Student: The target, a type II secretion system chaperone protein, ends in a tyrosine that lies right in the binding site. How does our antibody Fv meet it?

The target sequence is: MTQIYDASPKELAAMAQRYLRDGILSRATYCYERLMYLGCLRRTGYLRLALVYTKQGKDNAAERVLNRYRAIYKY

The starting design is: VH: QVQLQETGGGLVQPGGSMKISCVTSGFDFSKYYSSWVRQSPGKGLEWVAEIMKQSNGGTTYYAPSVKGRFTVSRDDSQNMVYLQMNNLRAEDTGIYYCAQGRLLIQAMIYWGQGTTVTVSS VL: DIVLTQTPLTLPVSPGQRATISCRASQSLSLLLTDFLNWYQQKPGQPPKLLVHAATTLASGVPARFSGSGSGTDFTLTIHPVEPEDFATYYCQQDYLGPPTFGGGTKLEIK

The two are predicted to dock like this:
Amino acid sequence: MTQIYDASPKELAAMAQRYLRDGILSRATYCYERLMYLGCLRRTGYLRLALVYTKQGKDNAAERVLNRYRAIYKY
Amino acid sequence: QVQLQETGGGLVQPGGSMKISCVTSGFDFSKYYSSWVRQSPGKGLEWVAEIMKQSNGGTTYYAPSVKGRFTVSRDDSQNMVYLQMNNLRAEDTGIYYCAQGRLLIQAMIYWGQGTTVTVSS
Amino acid sequence: DIVLTQTPLTLPVSPGQRATISCRASQSLSLLLTDFLNWYQQKPGQPPKLLVHAATTLASGVPARFSGSGSGTDFTLTIHPVEPEDFATYYCQQDYLGPPTFGGGTKLEIK
């Protein structure tokens, strides 16, 4: 818990992928959202966050992230 | 019943301008992003431009081959999408389709019948 | 830009047989077990019609004789059994990175 709140962007990226691999979607979401807030979420991170939201049934959040992906990286 | 119809195509000289339109009905247009895709015998299907739905900011995107010359727009109150084409070139010749997609699907779900644009001397 | 290469260019088949159409991407289209590859059918004088999205998901109203498969860079559209109304041109398309791009098409012809 404390480690996740103090994690660097590199640590957050590694934690996000580990949580996602382990199926801990809420913690993966936190890491990706934190990376996005810090301006450190990369191209595949946006798509991964959208997929994680979709798995949680959060379609509006997934769409907002996909819209942002198009604006920043896709084109 | 979903319907999409493009209009405004025709013959234009190189360097000329043309505006094409797509009227939609039978679905909630405000929930869809719109794309223009053109088709020619030599190049097949080619994405040209797209405009996001208004609730996603209405952001526009263009293929490199048309950027700076083409402008896509939409009017949700009339269920219309437009493509203004300036400084037209022979390679812009083709059938222009409007297509409607949703970000969650990431595919072009509804397609119009197409309008033919011919750029020739 | 991601290049999509379709083979064959022309596929002669008889009604009742299996048709297999390939699409190869210049880079992987996979993320988290999802593949960002679509298939469209186009009959002469008509616009394209969405058949498959996400490599394997049939669009609404598409008959079960159509199936999409593959992952990464190699994708397949299979039609079995081929019906008379299936003779058309088939296009793969990606909407993963960069401009959306289409394959060159595969024309399914009666043998």

Tutor: That tyrosine, Y75, rests against heavy W47, heavy E50, heavy Y61 and light P100. Nearby, the target's R70 forms salt bridges with heavy E50 and light D95. Numbering is sequential along each chain, and residues not marked heavy or light are the target's. Every structure and effect on binding here is a computed estimate, not a measurement.

Student: Does light L32F compromise binding?

Tutor: No, it is predicted to match the start. The leucine touches L20, R48 and L51, while the phenylalanine touches L20 and R21, apparently an even trade. We keep the starting design.

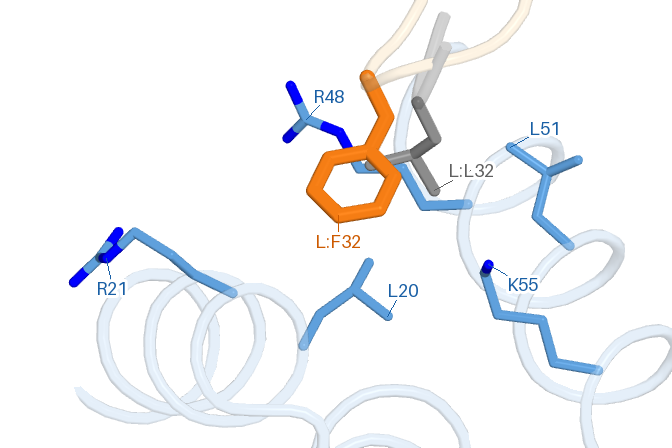
Light L32F near L20, R21, R48 and L51, with the old side chain gray, the new one orange and target residues blue. These views use one predicted model apiece and draw its polar contacts as dashes; the text counts only contacts that most of the models share.

Student: What's the likely effect of heavy L103T + light L97Y?

Tutor: Likely a large loss in binding. Heavy L103 lies against E63, L66, N67 and R70, and light L97 against R43. The variant cannot be placed reliably. Threonine may cover too little of that helix, but either mutation could be responsible.

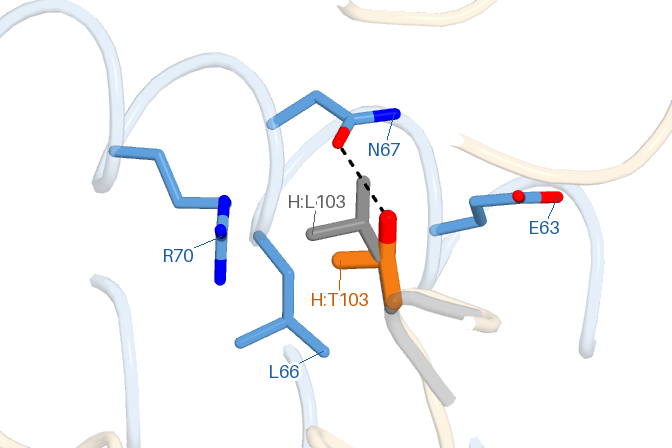
Heavy L103T beside E63, L66, N67 and R70.

Student: Does heavy K53R + light L97D hold onto the target as well as the start?

Tutor: No, it is predicted to hold less well. Heavy K53 pairs with E63, and arginine keeps that charge in a different shape. Aspartate replaces the greasy light-chain contact with R43. With no dependable pose, the cause stays open.

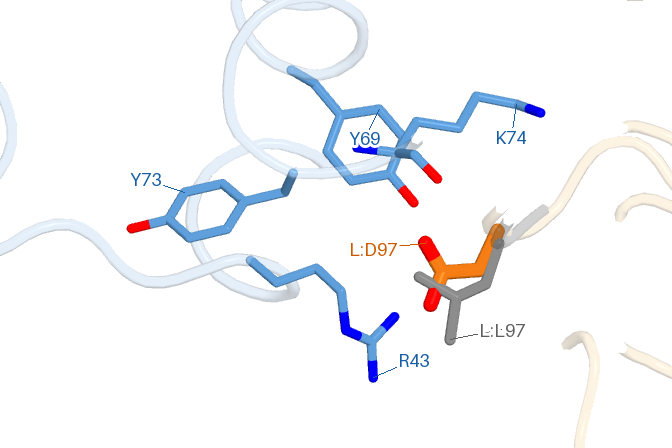
Light L97D, laid onto the earlier pose, near R43, Y69, Y73 and K74.

Student: Where does light T34S stand?

Tutor: Level with the start in predicted binding. Both side chains touch L51, so threonine's extra methyl group seems dispensable. We don't carry it forward.

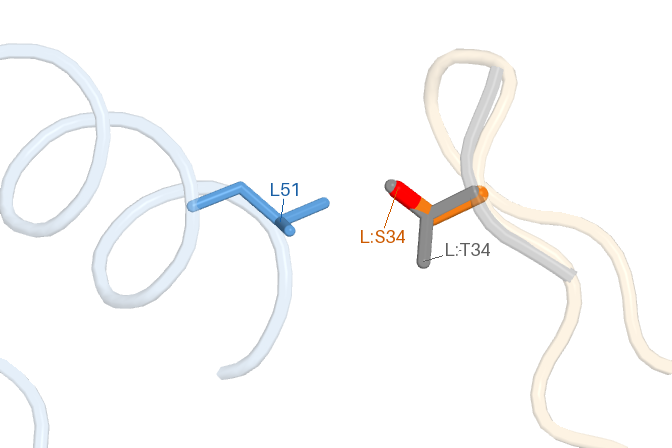
Light T34S beside L51.

Student: Does heavy Y33R + light L97Y weaken binding?

Tutor: Yes, severely, by prediction, and the pose becomes uncertain. Heavy Y33 only grazes R70, and an arginine there could repel it. Light L97Y, at the R43 contact, has now appeared in two large losses, though never alone.

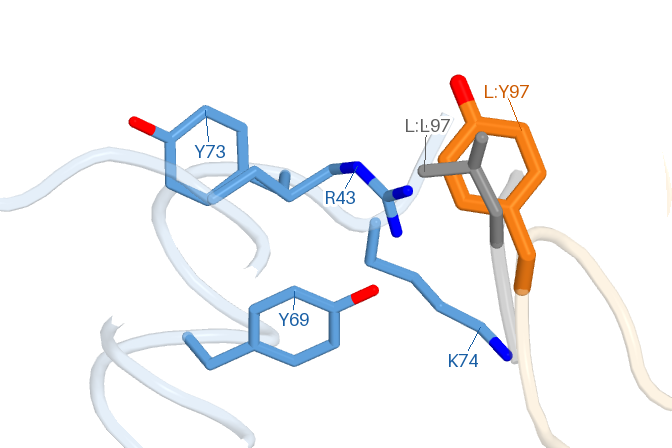
Light L97Y near R43, Y69, Y73 and K74.

Student: What should we expect from light P100R?

Tutor: Likely a loss in binding. The proline sits against Y75, and no trustworthy pose emerges with arginine. A long positive side chain may be unwelcome so near R70 and K74.

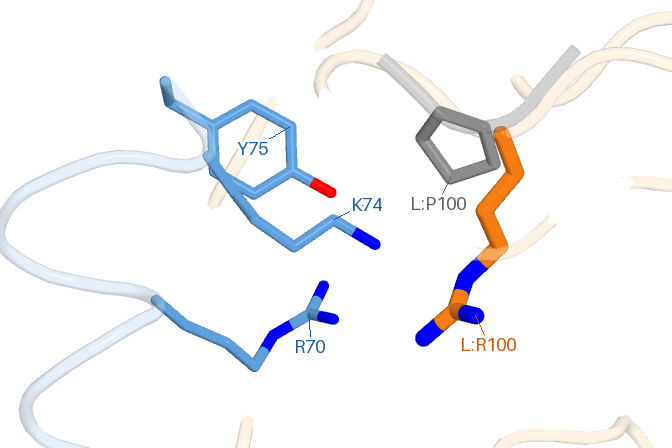
Light P100R near R70, K74 and Y75.

Student: Does heavy L104I + light T34V hold on as well?

Tutor: Yes, about as well in the model. Heavy I104 keeps D59 and E63 but loses A62, light V34 still meets L51, and heavy R102 gains a salt bridge to E63. These shifts bring no net advantage, so the start stays.

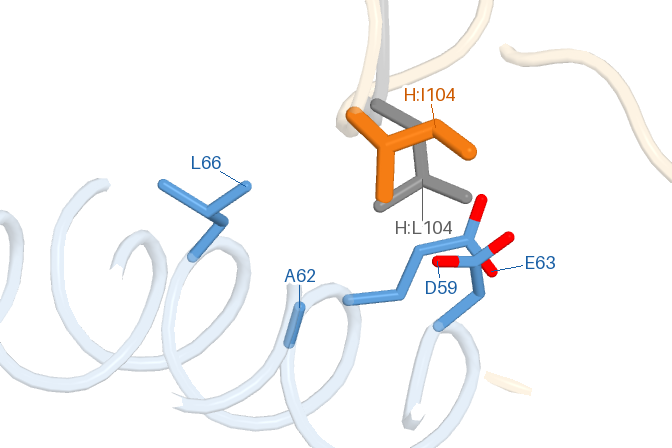
Heavy L104I beside D59, A62, E63 and L66.

Student: Where does heavy L104D stand?

Tutor: Behind the start in predicted binding, with no clear placement. The leucine lies against D59, A62 and E63. Aspartate would put a negative charge beside two others, so repulsion is a plausible cause.

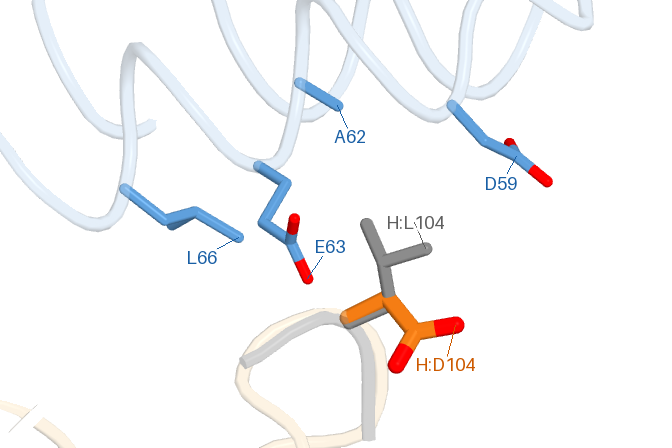
Heavy L104D, laid onto the earlier pose, near D59, A62, E63 and L66.

Student: Does light Y96K + light P100Y compromise binding?

Tutor: Yes, a large loss is predicted, and the pose is unresolved. Light Y96 leans on L47 and makes a backbone hydrogen bond to Y69, while light P100 meets Y75. Lysine may suit this basic surface poorly, or tyrosine may crowd Y75; we can't separate the two.

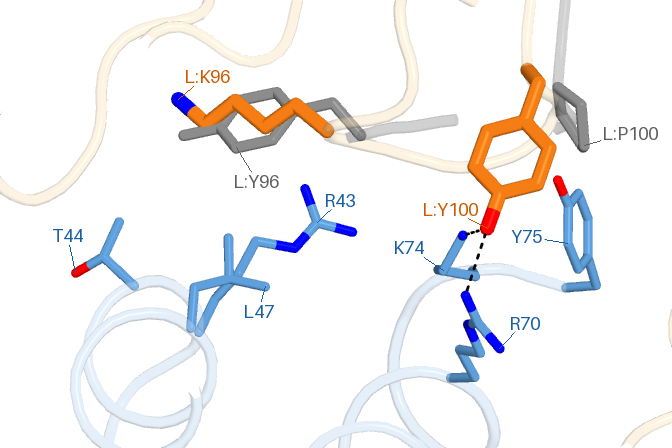
Light Y96K + light P100Y near R43, L47, R70, K74 and Y75.

Student: What's the likely effect of heavy Y33D + light L31W?

Tutor: Likely a steep drop in binding, without a reliable pose. Light L31 nestles against L47, R48 and L51, where tryptophan may be too bulky. Aspartate near R70 sounds attractive, but losing the ring of heavy Y33 could unsettle the antibody's loops.

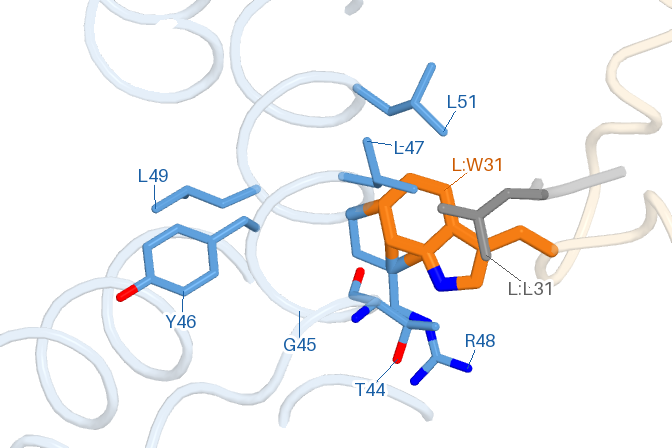
Light L31W beside L47, R48 and L51.

Student: Does light L32F + light T34I hold on as well as the start?

Tutor: Yes, and it is predicted to hold better, becoming the best design so far. Light F32 again trades R48 and L51 for R21, and light I34 keeps the L51 contact. Since light L32F alone is neutral, the isoleucine seems to tip the balance, perhaps with the ring's help. It may cover L51 more fully than threonine, serine or valine. Both mutations carry forward.

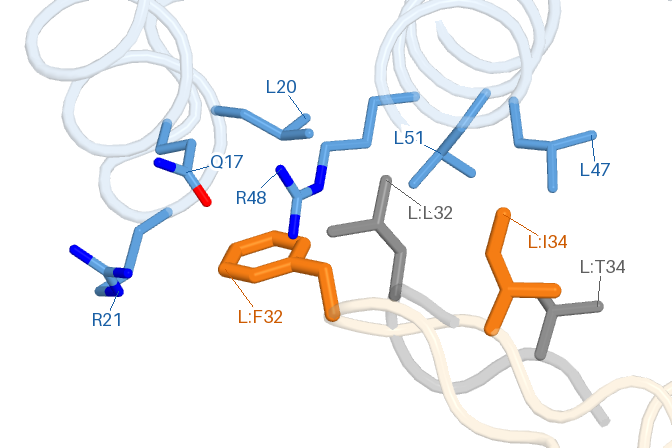
Light L32F + light T34I near L20, R21, R48 and L51.

Student: Where does heavy N56V stand against that design?

Tutor: Behind it in predicted binding. Valine keeps both the packing and the backbone hydrogen bond with N67, and light F32 even picks up L51. The contacts don't explain this loss.

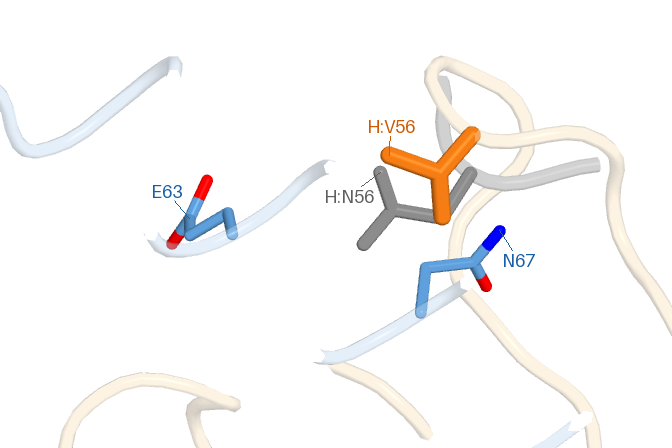
Heavy N56V beside E63 and N67.

Student: Does light F32H cost any binding?

Tutor: No, it is predicted to match the best design so far. Histidine keeps L20 and exchanges R21 for L51. This position appears tolerant, and the phenylalanine stays.

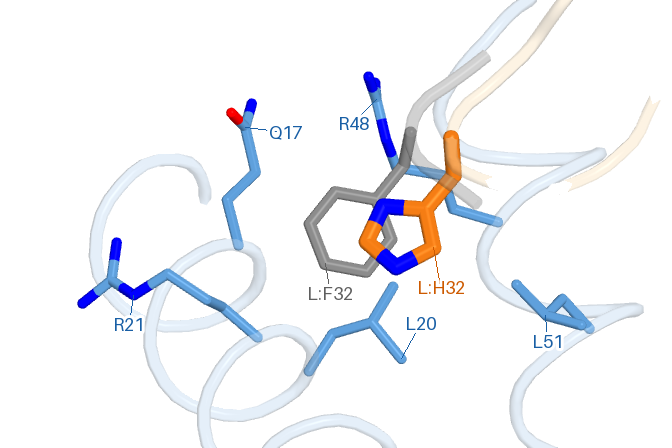
Light F32H near L20, R21 and L51.

Student: What's the likely effect of light P100L?

Tutor: Likely a large gain in binding, making this the best design so far. Curiously, the leucine only brushes R70 and Y75, where proline rested on Y75. Heavy Y61 lets go of R70 and A71, while E63 gains a salt bridge from heavy R102 and backbone hydrogen bonds with heavy L103 and heavy L104. The benefit seems indirect: leucine may let the antibody reseat without arginine's charge or tyrosine's bulk.

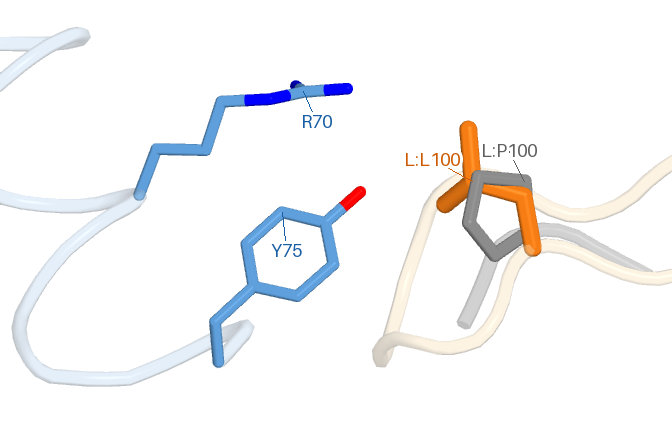
Light P100L near R70 and Y75, with the old binder laid onto the new pose.

Student: Does light D95Y + light G98E hold on as well as that?

Tutor: No, it is predicted to hold far less well, and its position is uncertain. Tyrosine removes the salt bridges from light D95 to R70 and K74. Light G98 bonds to K74 backbone to backbone, an approach that a side chain might obstruct. Either could matter.

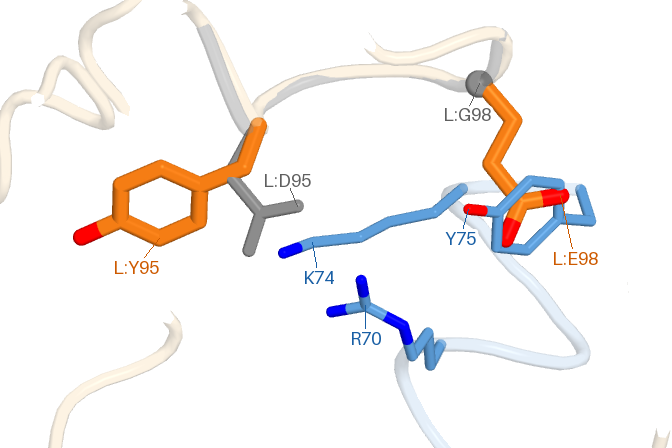
Light D95Y + light G98E, laid onto the earlier pose, near R70, K74 and Y75.

Student: Where does heavy L104F + light L31R stand?

Tutor: Far behind the best design so far in predicted binding, with no convincing pose. Heavy L104 fits against D59 and E63, where a ring may be too large. Light L31 now touches R43, T44, L47 and Y69, so arginine would bring like charges together. The blame can't be divided.

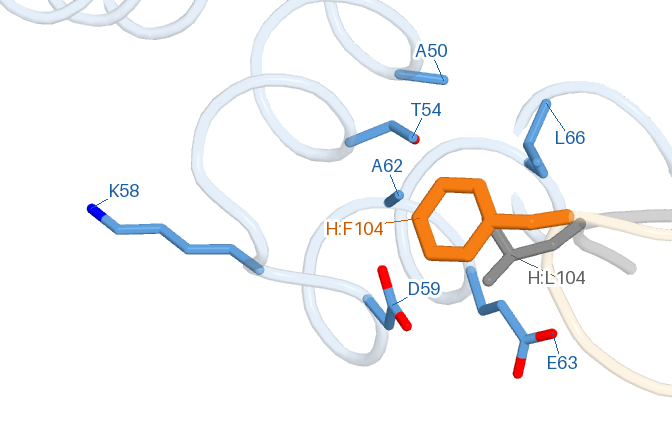
Heavy L104F, laid onto the earlier pose, near D59, A62, E63 and L66.

Student: Does heavy R102P compromise binding?

Tutor: Yes, the predicted loss is large, and the complex has no settled pose. Proline removes the salt bridge to E63 and restricts the backbone, possibly distorting the loop that carries heavy L103 and heavy L104.

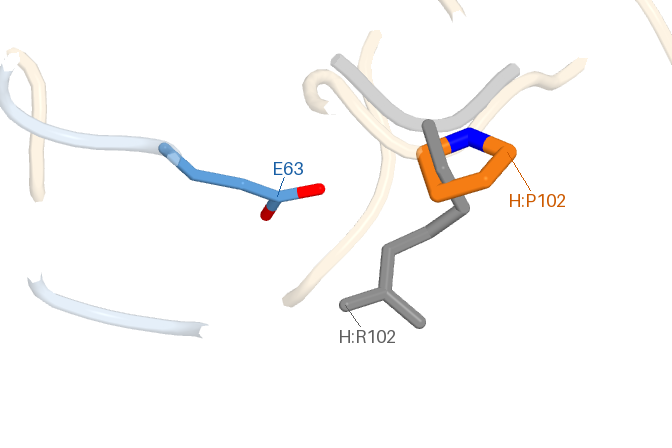
Heavy R102P, laid onto the earlier pose, near E63.

Student: Which design is best overall?

Tutor: The one with light L32F + light T34I + light P100L. It is predicted to bind far better than the start, with moderate confidence in its interface.

Its sequence is: VH: QVQLQETGGGLVQPGGSMKISCVTSGFDFSKYYSSWVRQSPGKGLEWVAEIMKQSNGGTTYYAPSVKGRFTVSRDDSQNMVYLQMNNLRAEDTGIYYCAQGRLLIQAMIYWGQGTTVTVSS VL: DIVLTQTPLTLPVSPGQRATISCRASQSLSLFLIDFLNWYQQKPGQPPKLLVHAATTLASGVPARFSGSGSGTDFTLTIHPVEPEDFATYYCQQDYLGPLTFGGGTKLEIK

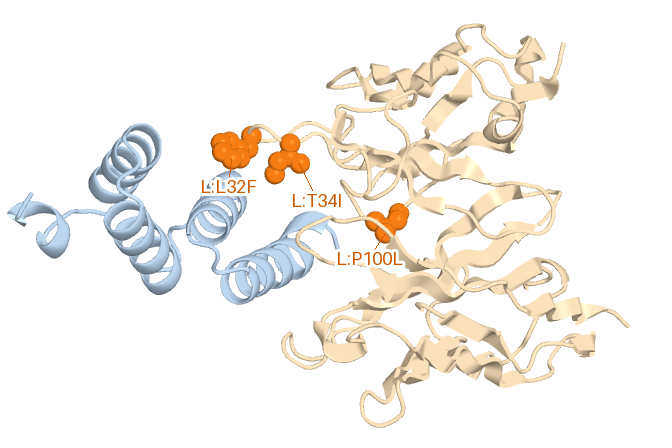
The final complex, with the target pale blue, the binder pale orange and the changed side chains as orange spheres.

Student: So what does this target want from a binder?

Tutor: The predictions favor complementary charges: acidic heavy E50 and light D95 for R70, with the latter also serving K74, and basic heavy K53 and heavy R102 for E63. They favor leucine-sized nonpolar side chains at heavy 103 and heavy 104 along the E63 helix. The patch around L47 and L51 suits leucine at light 31 and isoleucine at light 34, with more freedom at light 32. Y75 rests on aromatic heavy W47 and heavy Y61, with leucine preferred nearby at light 100. Asparagine at heavy 56 and glycine at light 98 look worth keeping.

They argue against an acid at heavy 104, arginine at light 100, proline at heavy 102 and valine at heavy 56. Bulky or charged replacements at light 31 and light 97 also look risky, though that evidence comes only from paired mutations.